Designing a minibinder for a VOC family protein

The target is a VOC family protein from Bacillales, or possibly one domain of it: MKSANPYIFVDQCVEVMTYYKGLFNCKVKNLQLDDSGKCFYGELHIGESIIHFSDTFGKTDAGNQVRISLVCESEDELKRVYESLSEDATITVPLQQTFWGGFHANLIDRFGIGWLLNYTQNSY

The starting design is a 71-residue minibinder: HRRMLTEEELEEIKEMLQREVRALIRELRRLRASGEASEAEIARVERELEQMHTAFHSFMQAKRAQQAAQQ

In silico complex, binder last:
């Protein structure tokens, strides 16, 4: 396992990130906005850790505003973890291949914990 | 085996995914505002946005990992 970092879905995401940037004296990176200025992807870099953020865009039910973003070391690790976590889970994005050379999945496990799983082949 | 992507290729993919996410957000906003869209139509676009949102996040992780390996 290469990393595990939070991914938080929150209303008024830009305002929330601005607040935490000031509070933690950290950096906002890779901020991506829609046409109305709402954030669909952003990063707070706090020391060596990264917290990912997005606005909910009205998609989040009340109990699930957090995912744990796991970067796996191999395709086999990702598939094994996905199989285990997917038992009695709510699969929001099934395990699938990406066109840039990897695999990803998005699910809420049977314990109510959200996971974003991914692996990218670094080639050769 | 797949080769590593160039910085230009990485930016092109990022921009394509940005456009897809923005388009789905616009569509979702339009459907919610129309008053004539069914809950099923809204749910379909929400699922498509979830797919593309996940894809954007996954790509940014891949990009970060490749850039770290080059330093």
């Amino acid at each position: 396992m290469k990393s595990a970092n939070p991914y938080i879905f929150v209303d008024q995401c830009v305002e929330v990130m601005t607040y935490y940037k000031g509070l933690f004296n950290c950096k906002v990176k890779n901020l991506q906005l829609d046409d109305s200025g709402k954030c669909f992807y952003g990063e707070l870099h706090i020391g060596e850790s990264i917290i990912h953020f997005s606005d909910t865009f009205g998609k989040t039910d009340a109990g699930n505003q957090v995912r744990i973003s796991l970067v796996c070391e191999s395709e086999d690790e990702l598939k094994r973890v996905y199989e285990s976590l997917s038992e009695d889970a709510t699969i929001t994005v099934p395990l699938q291949q990406t066109f840039w050379g990897g695999f990803h999945a998005n699910l809420i496990d049977r314990f109510g914990i959200g996971w974003l799983l991914n692996y990218t082949q670094n080639s050769y | 085996h797949r080769r590593m992507l160039t910085e230009e290729e990485l930016e092109e993919i990022k921009e394509m995914l940005q456009r897809e996410v923005r388009a789905l957000i616009r569509e979702l906003r339009r459907l919610r505002a129309s008053g004539e869209a069914s809950e099923a139509e809204i749910a379909r676009v929400e699922r498509e946005l979830e797919q593309m949102h996940t894809a954007f996040h996954s790509f940014m992780q891949a990009k970060r990992a490749q850039q770290a390996a080059q330093q």

The binder has two helices. The first touches target Phe99 and Trp100 near its start and the loops around target Asp34 and Phe57 near its end. The second lies across the target's strands, meeting Tyr7, His52, His104 and Leu116. All structures and binding changes here are computed, not measured in the lab. Each variant is compared with the parent, the best design up to that point.

1. What is the expected binding outcome of A55L with F59L? Result: probably much improved binding, and this variant becomes the parent. On the second helix, Ala55 only grazes target Trp100 and His104, whereas Leu55 packs against both and reaches Thr98. Leu59 keeps the contact Phe59 had with target Trp100. Filling space beside these rings plausibly helps, though the two swaps are not tested apart.

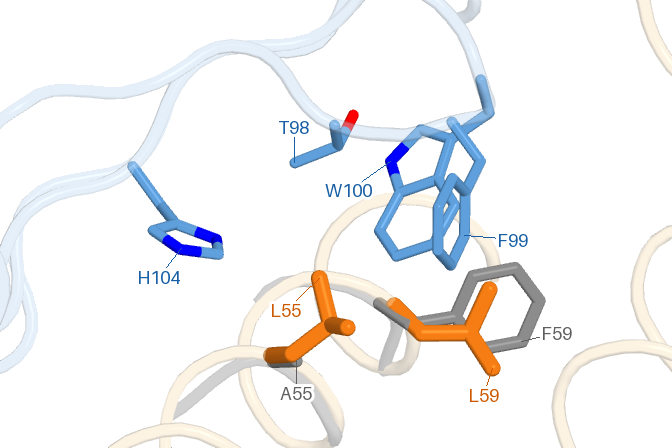
A55L and F59L beside target Thr98, Phe99, Trp100 and His104, with old side chains gray, new ones orange and target residues blue. Each close-up shows one of several predicted models, with close polar atoms joined by dashes; the text goes by what most predictions agree on, which may be fewer bonds.

2. Gain, loss or no change from R26Y with T54I? Result: a large predicted loss. Arg26, on the first helix, forms a salt bridge with target Asp35, while uncharged Tyr26 finds no lasting partner. Ile54 packs on target Val93, Asn106 and Leu116 but cannot make Thr54's hydrogen bond to Asn106. Either swap could be responsible.

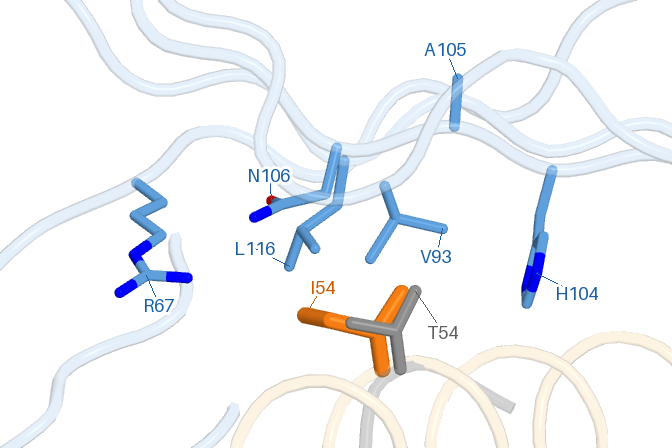
T54I among target Val93, His104, Asn106 and Leu116.

3. Do V21T, H53P and S58A weaken the interaction? Result: yes, the model predicts a severe weakening. In the parent, Val21 packs on target Phe40, His53 hydrogen-bonds to target Tyr7 and the Phe40 backbone, and Ser58 bonds to target Asn118. The variant cannot be placed reliably, so its contacts are unknown. Proline disrupts helices, making H53P a reasonable suspect.

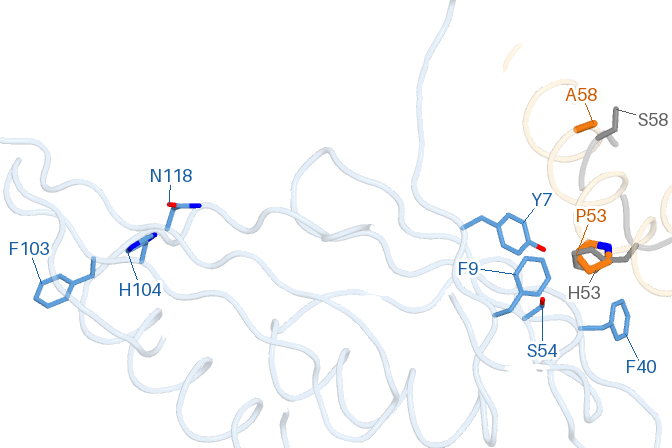
H53P and S58A near target Tyr7, Phe9, Phe40, His104 and Asn118.

4. Is binding lost with R2H, H53I and T54L? Result: no, it is predicted to improve, and this variant becomes the parent. Ile53 trades histidine's hydrogen bonds for packing on target Phe40 and Phe57. Leu54 leaves target Val93, His104 and Asn106 for Tyr7, Phe9 and Leu116. Position 2, in the binder's opening loop, makes only glancing contact before and after. Nonpolar side chains seem to suit this aromatic patch, although no single swap can take the credit.

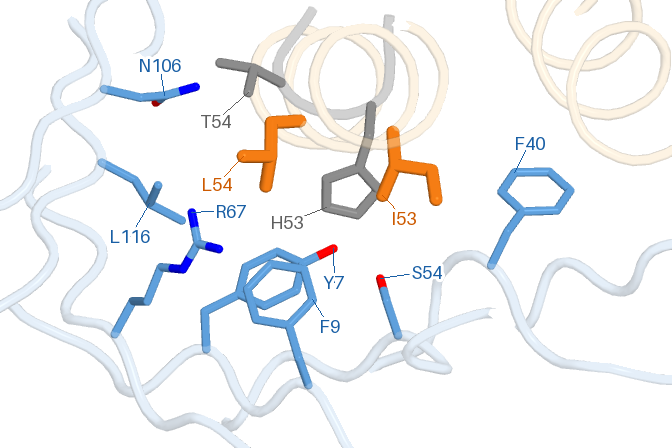
T54L and H53I among target Tyr7, Phe9, Phe40 and Leu116.

5. Does the L54W, H57F variant gain or lose affinity? Result: it loses a great deal of predicted affinity. Trp54 keeps target Phe9 and Leu116 but gives up Tyr7 for Arg67 and Asn106. Phe57 packs much as binder His57 does, without its hydrogen bond to target Ser69. Excess bulk or the missing polar partner may be the cost.

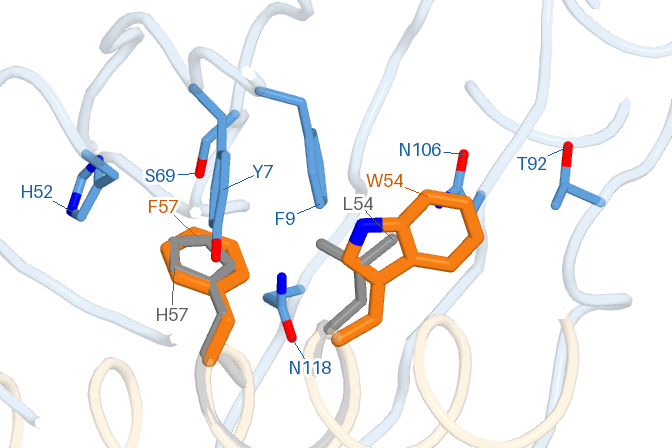
L54W and H57F near target Tyr7, Phe9, His52, Ser69 and Asn106.

6. True or false: the E50Q, S58I, A69P variant binds less tightly than the parent. Result: true, far less tightly by prediction. Neutral Gln50 cannot keep Glu50's salt bridges to target Lys59 and Arg67. Ile58 retains packing on target Trp100 and His104 but loses serine's hydrogen bond to Asn118. Pro69, near the binder's end, drops alanine's contact with target Asn122.

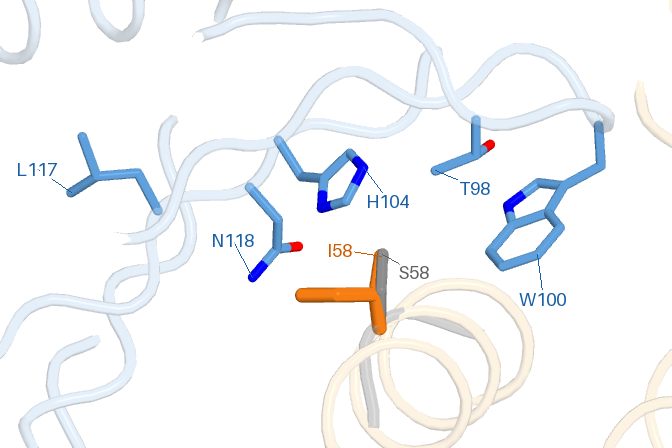
S58I beside target Trp100, His104 and Asn118.

7. What is the expected binding outcome of L10F, L59K and A62V? Result: probably much diminished binding. Binder Leu10, Leu59 and Ala62 all pack on target Trp100. Phe10 and Val62 lose that contact, while Lys59 keeps it but brings a charge beside the ring. A poorer fit around this tryptophan is one possible explanation.

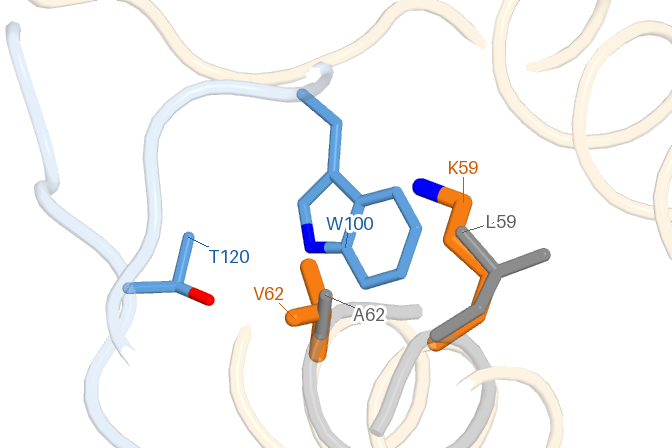
A62V and L59K beside target Trp100 and Thr120.

8. Gain, loss or no change from I25M, E46D and A69L? Result: a steep loss in the model. Met25 keeps Ile25's contacts with target Asp34 and Phe57 and adds Phe40, and Leu69 still meets target Asn122. Asp46, however, loses Glu46's hold on target Lys59 and Thr60, perhaps because it is too short. Binder Leu54 also slips off target Tyr7 and Phe9.

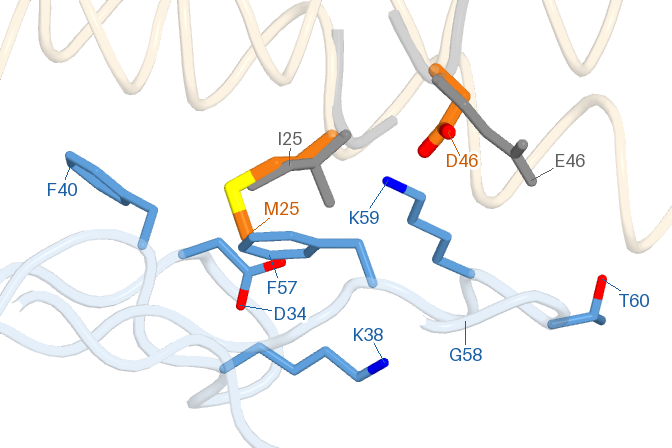
I25M and E46D near target Asp34, Phe40, Phe57, Lys59 and Thr60.

9. Do Q51Y, I53R and A65S weaken the interaction? Result: yes, the computed interaction is much weaker. Tyr51 exchanges a hydrogen bond to the target's Thr92 backbone for one to Gln96. Arg53 keeps isoleucine's packing and adds bonds to target Ser54 and the Asp55 backbone. Position 65 stays marginal. Binder Leu54 again loses target Tyr7 and Phe9, which may outweigh the new bonds.

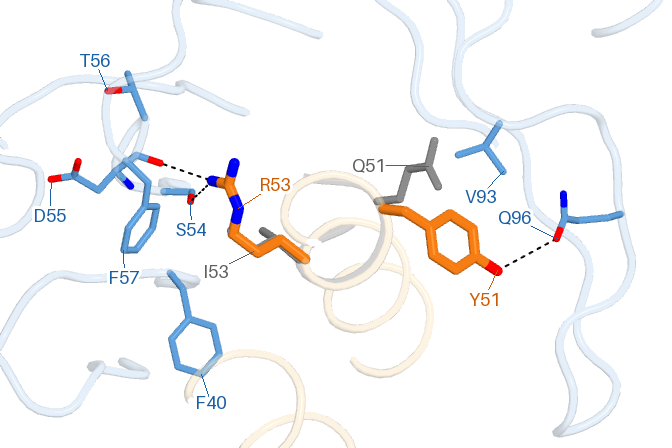
I53R and Q51Y near target Phe40, Ser54, Asp55, Phe57 and Gln96.

10. Is binding lost with I53Q, L55A and A62F? Result: yes, predicted binding declines sharply. Gln53 replaces packing on target Phe40 and Phe57 with hydrogen bonds to Lys59 and the Phe40 backbone. Ala55 only brushes target Trp100, where leucine packs against it. Phe62 adds contact with target Gly101 and Gly102, evidently without rescuing the variant.

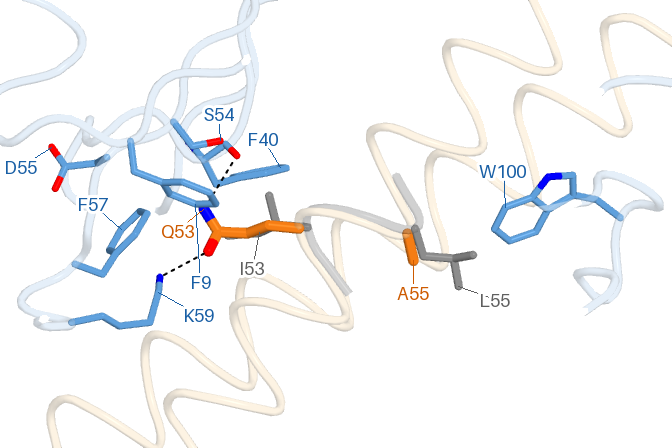
I53Q and L55A near target Phe40, Phe57, Lys59 and Trp100.

11. Does the L49F, Q51E variant gain or lose affinity? Result: it loses predicted affinity. Phe49 rests on target Phe57, as Leu49 does. Glu51 largely lets go of target Val93 and loses glutamine's bond to the Thr92 backbone, possibly because a carboxylate cannot donate a hydrogen bond. Binder Ile53 and Leu54 also shed aromatic contacts.

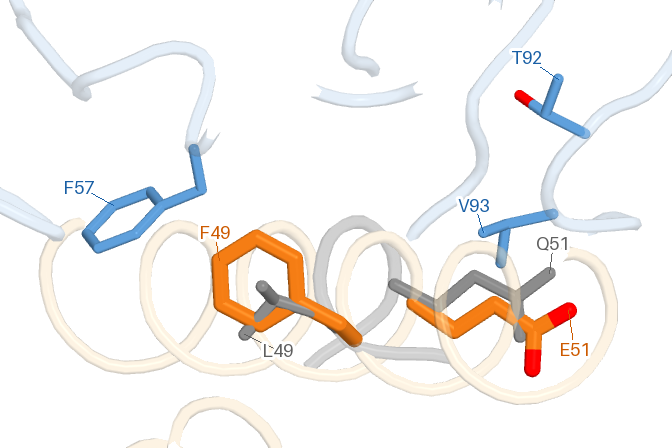
Q51E and L49F near target Phe57, Thr92 and Val93.

12. True or false: the L10W, R22Q, A43E variant binds less tightly than the parent. Result: false, it is predicted to bind more tightly and becomes the parent. Gln22 keeps arginine's bond to the target's Leu33 backbone, adds one to the Asp35 backbone, and packs on Asp34 instead of Phe40. Glu43 reaches target Thr60, which Ala43 does not. Yet Glu43 sits near the like charge of target Asp61, and Trp10 loses leucine's contact with target Trp100, so the contacts explain the gain only partly.

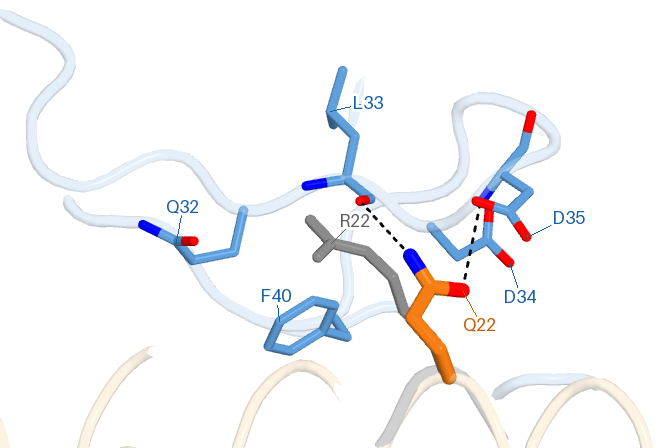
R22Q beside target Leu33, Asp34, Asp35 and Phe40.

13. What is the expected binding outcome of E46V, L59N and A62T? Result: probably far weaker binding. Val46 still touches target Lys59 but cannot form glutamate's hydrogen bonds to Thr60. Asn59 stays on target Trp100, and Thr62 adds bonds to target Trp100 and Thr120. Binder Arg32 and Glu43 also lose contacts, suggesting a looser grip on the target's Gly58 to Thr60 stretch.

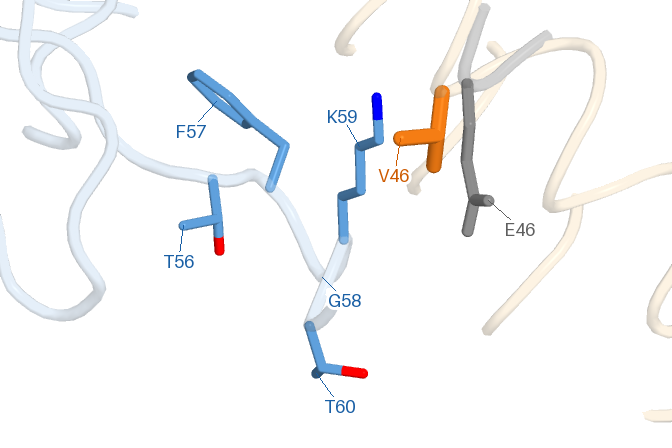
E46V beside target Gly58, Lys59 and Thr60.

14. Gain, loss or no change from K14S, R32T and R64Y? Result: a heavy predicted loss. Ser14 gives up only a faint touch on target Gln32. Short Thr32 loses arginine's bonds to the backbone of target Phe57 and Gly58. Tyr64 hydrogen-bonds to target Asn30, Glu43 and His45 but sacrifices the salt bridge to that glutamate. Losing either arginine could matter.

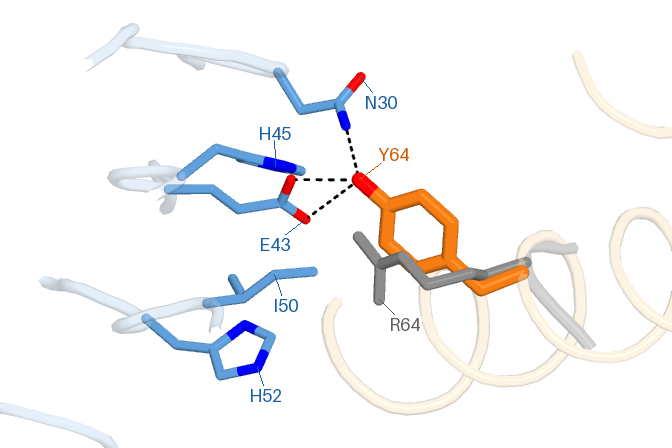
R64Y among target Asn30, Glu43, His45 and Ile50.

15. Do Q18F and L55P weaken the interaction? Result: yes, drastically in the prediction. The parent's Gln18 hydrogen-bonds to target Gln32, and its Leu55 packs on target Trp100. No trustworthy arrangement emerges for the variant. Phenylalanine cannot make that bond, and proline may distort the middle of the second helix.

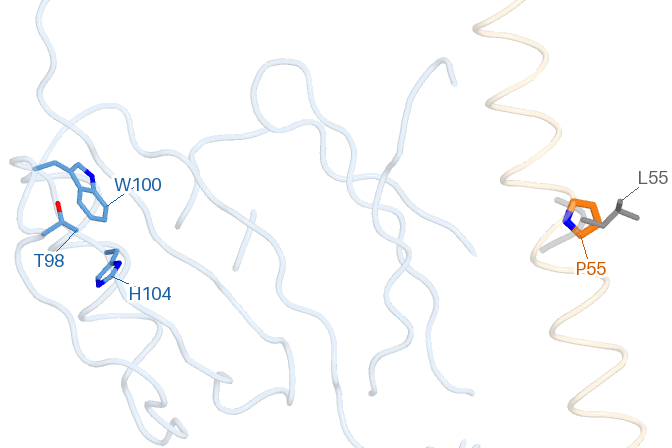
L55P near target Thr98, Trp100 and His104.

16. Is binding lost with I53M, A62L and Q66W? Result: yes, computed binding falls a long way. Met53 keeps isoleucine's contacts with target Phe40 and Phe57. Leu62 holds target Thr120 but loses Trp100, and Trp66 reaches target Tyr124 where glutamine only skims Asn122. Binder Arg32, Glu43 and Glu46 lose contacts with target Gly58 and Thr60, so the added bulk may shift the binder.

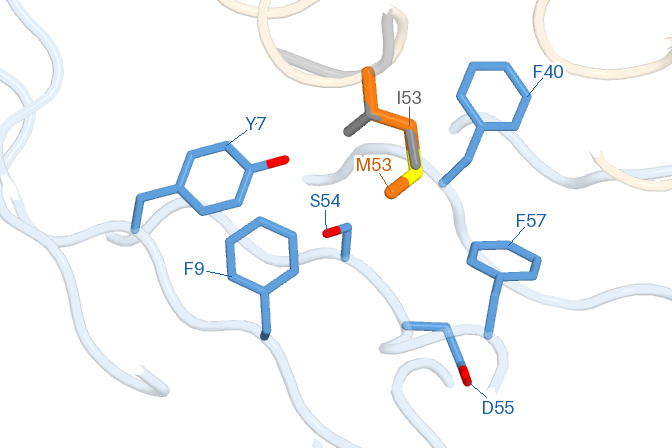
I53M among target Tyr7, Phe9, Phe40 and Phe57.

17. Does the R32Y, E43Q, E50Q variant gain or lose affinity? Result: its predicted affinity drops greatly. Tyr32 lacks arginine's backbone bonds to target Phe57 and Gly58, and Gln43 leaves target Thr60. Gln50 packs on target Phe9 but forfeits the salt bridges to Lys59 and Arg67. Binder Glu46 loses target Thr60 too, so this edge of the interface appears to come loose.

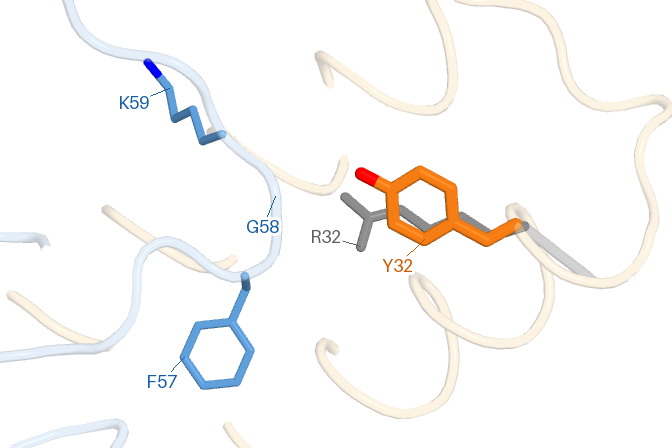
R32Y beside target Phe57, Gly58 and Lys59.

The best design is variant 12, which carries R2H, L10W, R22Q, A43E, H53I, T54L, A55L and F59L. Its interface is confidently modelled, and its predicted binding is far better than that of the starting design.

Its sequence is: HHRMLTEEEWEEIKEMLQREVQALIRELRRLRASGEASEAEIERVERELEQMILLFHSLMQAKRAQQAAQQ

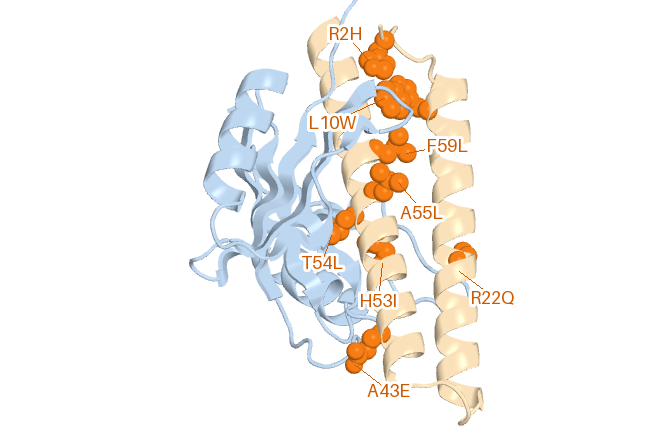
The final complex, with the target pale blue, the binder pale orange and side chains that differ from the start as orange spheres.

What does this target want? Because the swaps come in groups, the preferences at single positions are inferences. The predictions favor medium-sized nonpolar side chains in the middle of the second helix: Ile53 on target Phe40 and Phe57, Leu54 on target Tyr7, Phe9 and Leu116, and Leu55 and Leu59 on target Trp100. Beside these, they favor binder His57 and Ser58, which hydrogen-bond to target Ser69 and Asn118, and a small alanine at position 62.

Around that core, the predictions favor polar side chains with reach. Binder Gln22, Arg32 and Gln51 bond to the target's backbone, and binder Glu46 holds target Thr60. Binder Arg26, Glu50 and Arg64 pair with opposite charges on target Asp35, Lys59 and Arg67, and Glu43, respectively. They argue against prolines in the second helix, removing those charges, enlarging position 62, and accepting new contacts that come at the expense of Leu54's packing.